# Editing an antibody Fv against a bacterial hydroxymyristoyl-ACP dehydratase

The starting design was an antibody Fv that sat with its light chain across several strands of the target, a bacterial hydroxymyristoyl-ACP dehydratase, while its CDR-H3 reached a neighbouring arginine-bearing loop. Every structure and outcome here was computed, and none was measured.

Target sequence: MGNQWSLLKEIKATNGSHIEALGDVPADSPWFSGHFPGEPILPGVALVAAVKQAILEEALKKGMQLQLHSLRRVRFMQPVRPGDKLSISINSEDVGDDVSFSFKIMKKENIVSSGHMTAKKING

Starting design: VH: QVQLQESGPGLVKPSQTLSLTCSFSGFSLSTPGMDVGWIRQPSGKGLEWLAHIESNGDTYYNPSLKSRLTISKDTSKNQVSLKITSVTAADTAVYFCARHVQESDGFDSWGQGTLVTVSS VL: DIQMTQSTSSLSASVGDRVTITCRASQSILGELNWYQQKPGKAVKLLIYWANQLQSGVPSRFSGSGSGTDYTLTISSLQQEDFATYFCQQYYTDPYTFGQGTKLEIK

Modelled complex:
Amino acid sequence: MGNQWSLLKEIKATNGSHIEALGDVPADSPWFSGHFPGEPILPGVALVAAVKQAILEEALKKGMQLQLHSLRRVRFMQPVRPGDKLSISINSEDVGDDVSFSFKIMKKENIVSSGHMTAKKING
Amino acid sequence: QVQLQESGPGLVKPSQTLSLTCSFSGFSLSTPGMDVGWIRQPSGKGLEWLAHIESNGDTYYNPSLKSRLTISKDTSKNQVSLKITSVTAADTAVYFCARHVQESDGFDSWGQGTLVTVSS
Amino acid sequence: DIQMTQSTSSLSASVGDRVTITCRASQSILGELNWYQQKPGKAVKLLIYWANQLQSGVPSRFSGSGSGTDYTLTISSLQQEDFATYFCQQYYTDPYTFGQGTKLEIK
């Protein structure tokens, strides 16, 4: 079976500085274990993990390895529940040995999360 | 229908405190992700962000003005207030309140503005 | 503070023209930029958010583009109601800052 923790369904489109991806939130996701009885709500860390996964997968396709370093101004505006469909948008820019990312996660027309990540290029 | 309206004194003497009120309708500050902020525009000049306040009560101030600014809200009255202490002629401007929506990180609805003149 | 520079303070154009207004940030802002329209006696209007997302109710002739430090607002076919002052604004970091504006005038 695949990675049951992965919310990432597919990466729809990319260019050098932008990623569009889709996510699914299955009812049997392990992310809901203990969170919360009677009212399953996806933890914010699961949303961040989906963004991280999209970044790392696209970097690997380019022959690049990244180590995520920091998060900044991460917001969670709406709860995400089983069955939700997510749209993930990420902008990136290289700055020397670092890469900076700005992301938004949408549920339908409504934003559910946004923030920044930075990563360091690992080139030995 | 989102509407915001500023009210203020029109004229303030130097060294006094300027008090402004934003009254709004069509949304509530109890809704997460809906913030209210203040932006000013001196005559013939650009826009300057002053402050905003979130539904959870968190406040954000322009660092260059922070020691003189106080933003507060009354959620039950749908009002946000701004005070600016120790005003000078440099504080003469049109003052706008606007809804800041965290979804777009934009000021998506603005009042018409109220002119405040600081004159001795 | 991040300085936003609109190098052209005034631009003349005719109805039907394609118009481009530029904005430069003093550092990279990762597309965290909005565009606003201001007309005398009217409320300021949000046009574009996150560099290239069209605000609801804004005509499709408006578009935004750019990355890093350089951003543009484009009006593909200028209409009579588009004569206004246009501001960019970054929200990448505190304080939020605006460009000084570009006034679009009838030629």
């Amino acid at each position: 079976m695949g990675n049951q923790w992965s919310l990432l369904k597919e990466i729809k489109a990319t260019n050098g500085s932008h990623i569009e991806a889709l996510g699914d939130v299955p009812a049997d996701s392990p992310w809901f274990s203990g969170h919360f009885p009677g009212e399953p709500i996806l933890p914010g860390v699961a949303l961040v993990a989906a963004v991280k996964q999209a970044i790392l997968e696209e970097a690997l396709k380019k022959g690049m390895q990244l180590q995520l370093h920091s998060l900044r101004r991460v917001r969670f505006m709406q709860p995400v529940r089983p069955g939700d469909k997510l749209s993930i948008s990420i902008n990136s820019e290289d700055v020397g040995d670092d890469v900076s990312f700005s992301f938004k996660i949408m549920k339908k027309e409504n934003i559910v999360s946004s923030g920044h990540m930075t990563a360091k290029k690992i080139n030995g | 229908q989102v509407q915001l309206q500023e009210s203020g004194p029109g004229l303030v003497k130097p060294s006094q405190t300027l008090s402004l009120t934003c009254s709004f309708s069509g949304f509530s500050l109890s809704t997460p992700g809906m913030d209210v902020g203040w932006i000013r525009q001196p005559s013939g000049k650009g826009l300057e962000w002053l402050a905003h306040i979130e539904s959870n009560g968190d406040t954000y101030y322009n660092p260059s003005l922070k020691s003189r600014l106080t933003i507060s809200k009354d959620t039950s009255k749908n009002q946000v207030s701004l005070k600016i202490t120790s005003v000078t002629a440099a504080d003469t401007a049109v003052y706008f309140c606007a809804r800041h929506v965290q979804e777009s990180d934009g000021f998506d609805s603005w009042g018409q503005g109220t002119l405040v003149t600081v004159s001795s | 503070d991040i300085q936003m520079t609109q190098s052209t303070s005034s631009l003349s154009a005719s109805v039907g023209d394609r118009v481009t207004i530029t904005c430069r940030a003093s550092q990279s802002i990762l597309g965290e930029l909005n565009w606003y329209q201001q007309k005398p006696g009217k409320a300021v209007k949000l046009l574009i958010y996150w560099a290239n997302q069209l605000q609801s109710g804004v005509p499709s002739r408006f578009s935004g583009s750019g990355s890093g430090t350089d951003y543009t607002l484009t009006i593909s076919s200028l209409q009579q109601e588009d004569f206004a002052t246009y501001f960019c604004q970054q929200y990448y970091t505190d304080p939020y800052t605006f460009g000084q504006g570009t006034k679009l005038e009838i030629k």

Numbering runs sequentially along each chain rather than following an antibody scheme. Heavy Asp105 formed salt bridges with target Arg73 and Arg75, and light Glu32 also paired with Arg73. Light Leu30, Trp50 and Tyr92 lay against the strands. Each trial was built on and compared with the best design so far, called the working design.

## Trial 1

Heavy glutamate 103 to valine came with light glutamate 32 to lysine. Heavy Glu103 had rested against target Ile111, while light Glu32 had paired with target Arg73 and hydrogen-bonded to Ser102. Introducing both edits lowered the predicted affinity.

No reliable pose emerged. Lysine beside Arg73 could have turned attraction into repulsion, but the valine's share could not be separated out.

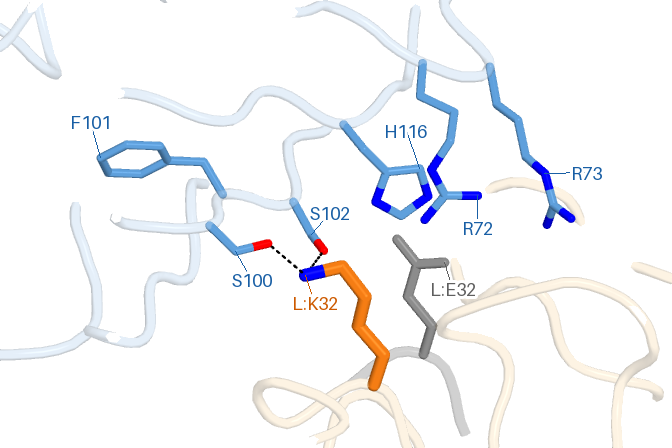
Light glutamate 32 to lysine near target Arg73 and Ser102, with the old side chain gray, the new one orange and target residues blue. Throughout, dashed lines are the polar contacts of just the one model drawn; the text goes by what most predictions agree on, which may be fewer bonds.

## Trial 2

Next came heavy aspartate 105 to tyrosine, replacing the carboxylate that bridged target Arg73 and Arg75. Relative to the working design, the computed affinity was lowered.

The tyrosine's placement was uncertain. Aromatic rings can stack against arginine, but that probably made a poor substitute for charge pairing.

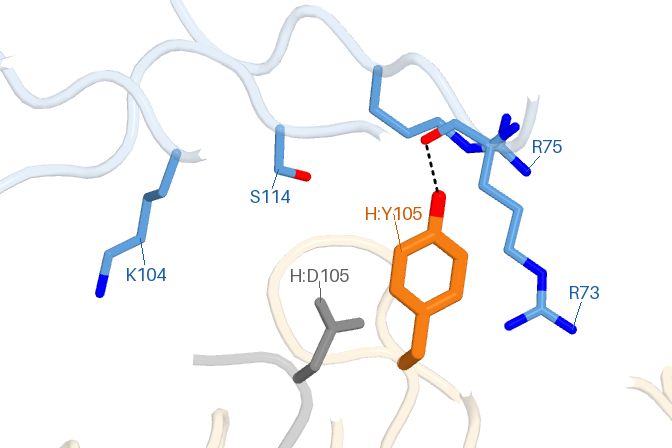
Heavy aspartate 105 to tyrosine, with target Arg73 and Arg75.

## Trial 3

Light leucine 30 to histidine was paired with light glutamate 32 to aspartate. The leucine had covered target Ser92, Glu93 and Ser100 through Ser102, and the glutamate had engaged Arg73 and Ser102. In predicted binding, the advantage went to the working design.

The new contacts were unresolved. A more polar group on the strands, an acid with less reach, or both may have been responsible.

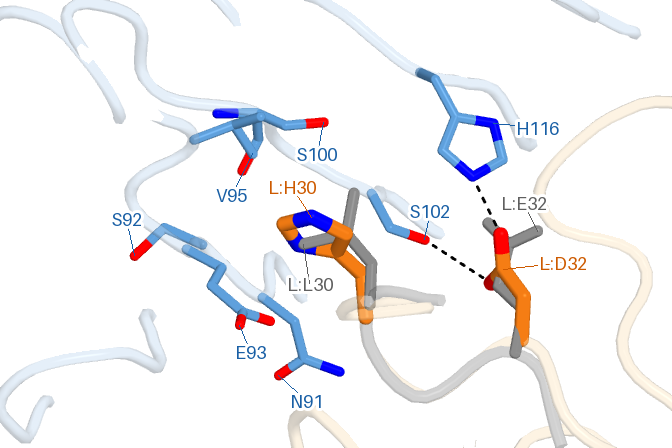
Light leucine 30 to histidine and glutamate 32 to aspartate, with target Glu93, Ser102 and His116.

## Trial 4

Light tyrosine 92 to tryptophan enlarged a residue that leaned on target His116 and made backbone hydrogen bonds to Arg72 and Arg73. The prediction placed it about level with the working design, so it was not kept.

Although no dependable pose was obtained, the tie suggested that either ring could be accommodated.

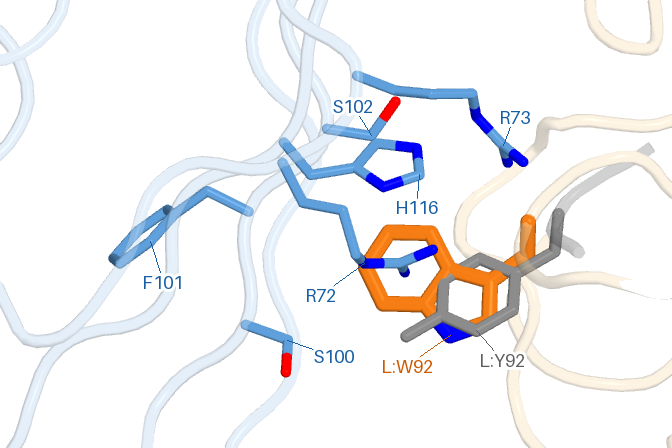
Light tyrosine 92 to tryptophan, with target Arg72, Arg73 and His116.

## Trial 5

Heavy aspartate 105 to alanine accompanied light threonine 93 to glutamine. The aspartate had bridged target Arg73 and Arg75, whereas the threonine only grazed Arg73. This variant was expected to bind less tightly than the working design.

Its geometry remained unclear. Losing the acid was the likelier cause, given trial 2, though the glutamine may have contributed.

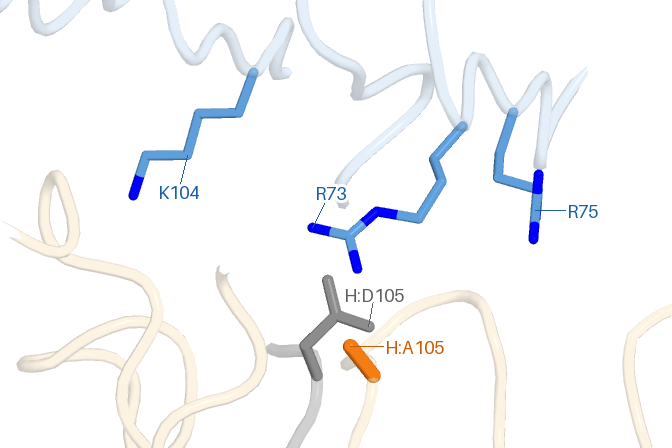
Heavy aspartate 105 to alanine, with target Arg73, Arg75 and Lys104.

## Trial 6

Light serine 28 to histidine joined light tyrosine 92 to phenylalanine. The serine had hydrogen-bonded to target Glu93, and the tyrosine had met Arg72, Arg73 and His116. Introducing the pair lowered the modelled affinity.

Neither new side chain could be placed reliably. Each edit removed a hydroxyl and histidine added bulk, but which change mattered was unknown.

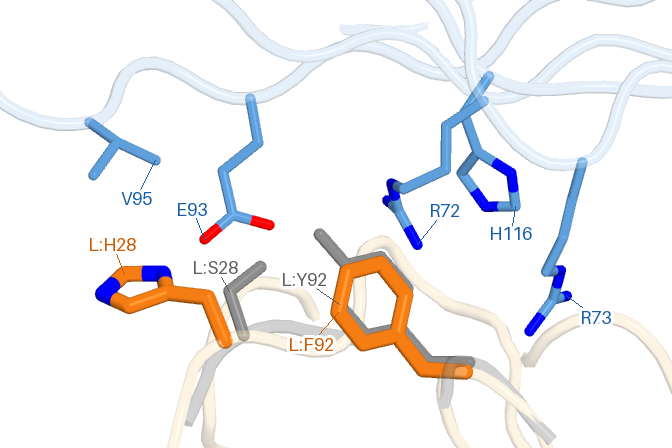
Light serine 28 to histidine and tyrosine 92 to phenylalanine, with target Glu93 and His116.

## Trial 7

Light leucine 30 to tryptophan changed the residue lying over target Ser92, Glu93 and Ser100 through Ser102. Relative to the working design, predicted affinity fell.

There was no trustworthy pose, but the rigid indole may have been too large for a space that suited leucine.

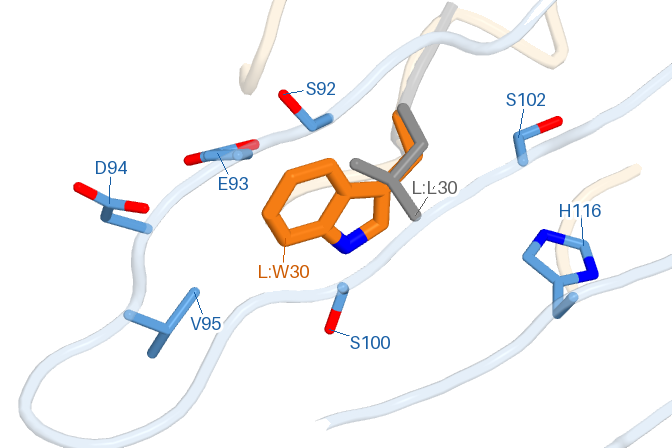
Light leucine 30 to tryptophan, laid onto the earlier design's pose, with target Ser92, Glu93 and Ser100.

## Trial 8

Light glutamate 32 to methionine replaced the partner of target Arg73 and Ser102 with a neutral side chain of similar size. The computed binding comparison favored the working design.

The variant's contacts could not be established. Similar bulk did not suffice, which suggested that charge and hydrogen bonding mattered here.

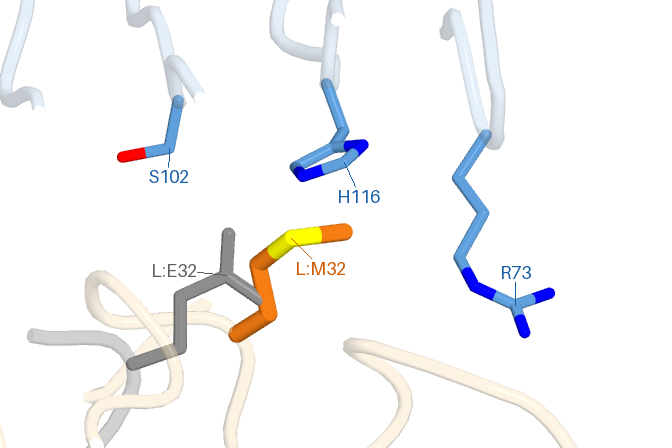
Light glutamate 32 to methionine, with target Arg73, Ser102 and His116.

## Trial 9

Heavy aspartate 105 to glutamate lengthened the acid facing target Arg73 and Arg75 by one methylene. The prediction placed it above the working design, and the edit was carried forward.

Heavy Glu105 kept the salt bridges and also lay against target Arg73. Elsewhere, heavy Glu54 gained a salt bridge to target Arg75, and light Trp50 settled against target Ser102. The added reach plausibly let the acid hold the arginines while nearby loops fitted better.

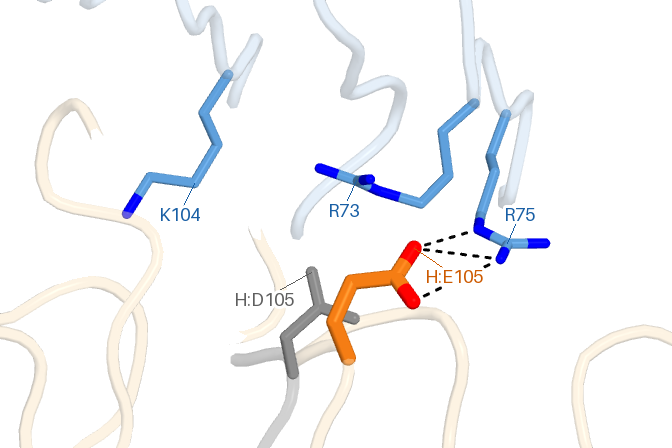
Heavy aspartate 105 to glutamate, with target Arg73 and Arg75.

## Trial 10

Light tryptophan 50 to glutamine replaced a ring that covered target Ser89 and Ser102 through Lys104 and hydrogen-bonded to Ser102. Introducing it sharply lowered the predicted affinity.

No convincing pose was found. Glutamine can still form hydrogen bonds, so the indole's broad surface was probably the important loss.

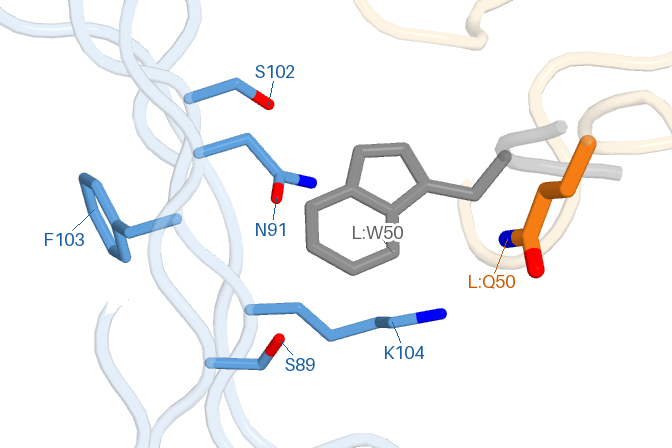
Light tryptophan 50 to glutamine, with target Ser102, Phe103 and Lys104.

## Trial 11

Heavy glutamate 105 to arginine reversed the charge paired with target Arg73 and Arg75. Relative to the working design, modelled affinity was greatly lowered.

The arrangement was uncertain, but repulsion from the target's arginines, on top of losing the salt bridges, was the natural explanation.

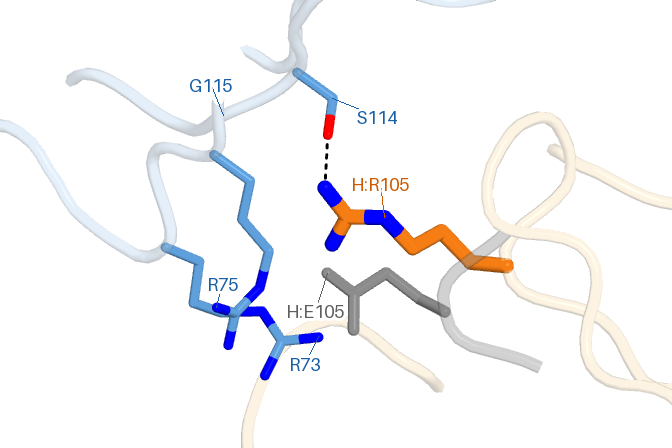
Heavy glutamate 105 to arginine, with target Arg73 and Arg75.

## Trial 12

Light glutamine 53 to leucine was combined with light tyrosine 92 to tryptophan. The glutamine had hydrogen-bonded to target Lys104, while the tyrosine touched His116 and made a backbone hydrogen bond to Arg72. In predicted binding, the variant had a large advantage, and both edits were kept.

Light Leu53 nestled against target Lys104 and Met106, and light Trp92 spanned target Ser100 and His116. Light Leu30 and Glu32 gained contact with target Asn91 and His116, respectively, although light Trp50 and Tyr91 gave up some interactions.

Better nonpolar packing was a likely reason, since leucine suits methionine and the hydrocarbon stem of lysine. The tie in trial 4 hinted that the leucine mattered, but the background had changed since then, so neither edit could take sole credit.

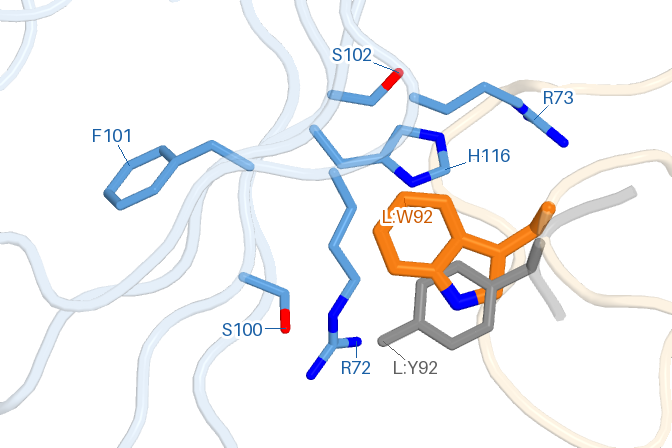
Light tyrosine 92 to tryptophan, with target Arg72, Ser100 and His116.

## Trial 13

Heavy glutamate 105 to aspartate shortened an acid whose salt bridge was by then to target Arg75 alone. Taken by itself, the edit was expected to loosen binding relative to the working design.

Aspartate kept that bridge, but heavy Gln102 lost its hydrogen bond to target Arg75. Light Trp50 gained contacts with target Ser89, Asn91 and Ser102, so the contacts gave no clean explanation. The preference for the longer acid nevertheless matched trial 9.

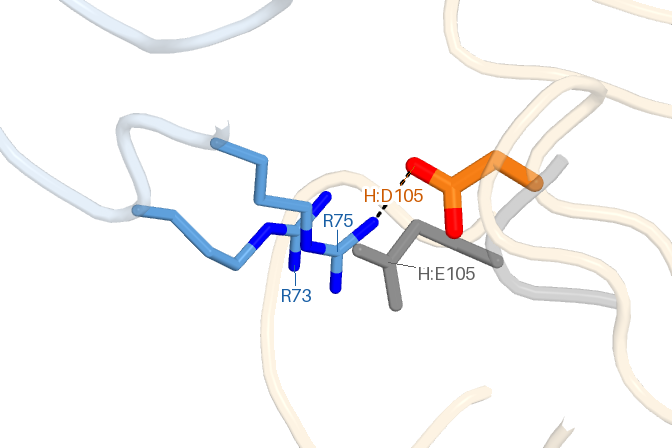
Heavy glutamate 105 to aspartate, with target Arg73 and Arg75.

## Trial 14

Light tryptophan 50 to threonine put a small, branched residue where the indole had rested on target Ser102, Phe103 and Lys104. The prediction placed it far below the working design.

The complex could not be modelled with confidence. As with glutamine, a smaller polar side chain probably left much of this surface uncovered.

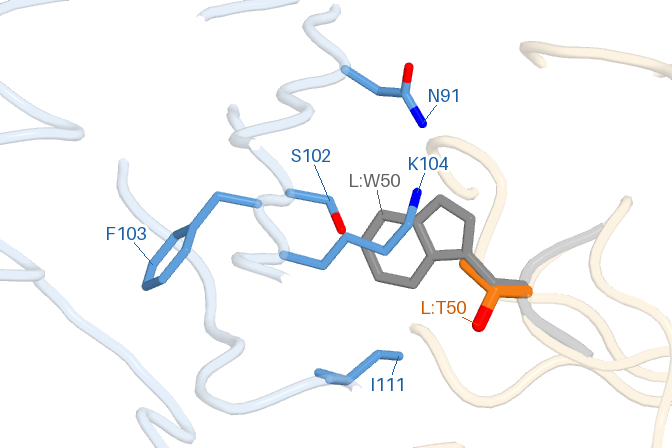
Light tryptophan 50 to threonine, laid onto the earlier design's pose, with target Ser102, Phe103 and Lys104.

## Trial 15

Light tyrosine 49 to methionine came with light tyrosine 91 to glutamate. The first tyrosine, a framework residue, had touched target Ile111, and the second had made a backbone hydrogen bond to Arg73. This variant was expected to bind far less tightly than the working design.

No clear pose was available. Either ring may have supported the interface, and another acid near Arg73 apparently did not compensate.

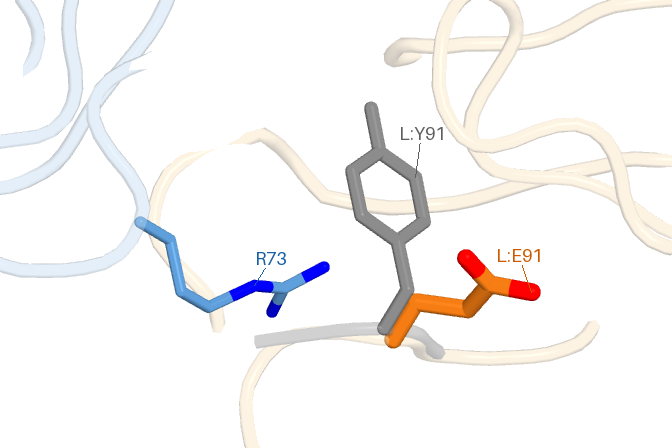
Light tyrosine 91 to glutamate, with target Arg73.

## Trial 16

Heavy glutamate 103 to threonine was paired with light tyrosine 91 to phenylalanine. The glutamate had lain against target Met77 and Ile111, and the tyrosine had its backbone hydrogen bond to Arg73. Introducing the pair raised the predicted affinity, and both edits were kept.

Heavy Thr103 touched target Met77, and light Phe91 preserved the backbone bond. Heavy Glu105 regained its salt bridge to target Arg73, light Trp50 shifted from target Ser102 and Phe103 toward Ser114, light Trp92 reached target Ser102, and light Leu53 left target Lys104. Removing a charge from nonpolar surroundings may have helped, but neither edit was tested alone.

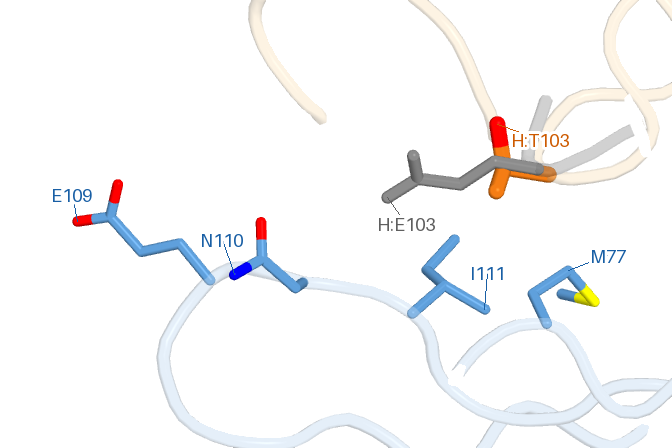
Heavy glutamate 103 to threonine, with target Met77 and Ile111.

## The resulting design and the target's preferences

The trial 16 variant was the best overall, with predicted binding far better than the start. It carried heavy Thr103 and Glu105 and light Leu53, Phe91 and Trp92.

Final design: VH: QVQLQESGPGLVKPSQTLSLTCSFSGFSLSTPGMDVGWIRQPSGKGLEWLAHIESNGDTYYNPSLKSRLTISKDTSKNQVSLKITSVTAADTAVYFCARHVQTSEGFDSWGQGTLVTVSS VL: DIQMTQSTSSLSASVGDRVTITCRASQSILGELNWYQQKPGKAVKLLIYWANLLQSGVPSRFSGSGSGTDYTLTISSLQQEDFATYFCQQFWTDPYTFGQGTKLEIK

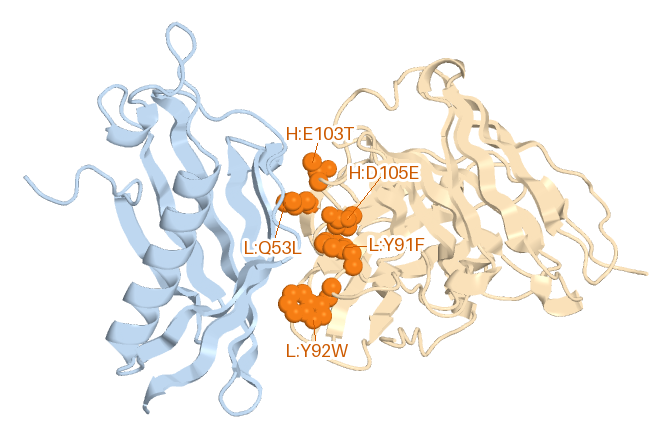
The whole final complex, with the target pale blue, the binder pale orange and side chains that differ from the start as orange spheres.

The predictions favored acids facing target Arg73 and Arg75. Glutamate outranked aspartate at heavy 105, and light Glu32 and heavy Glu54 supplied further salt bridges. Across the strands, they favored a broad aromatic at light 50 and the more compact leucine at light 30.

Light Leu53 with Trp92, and heavy Thr103 with light Phe91, were favored as pairs, which placed uncharged side chains by target Met106 and Met77 and kept rings in CDR-L3. The changes to avoid, by these predictions, were neutral or positive residues at heavy 105 or light 32, smaller polar residues at light 50, tryptophan at light 30, and swapping the rings at light 49 and 91 together for methionine and glutamate.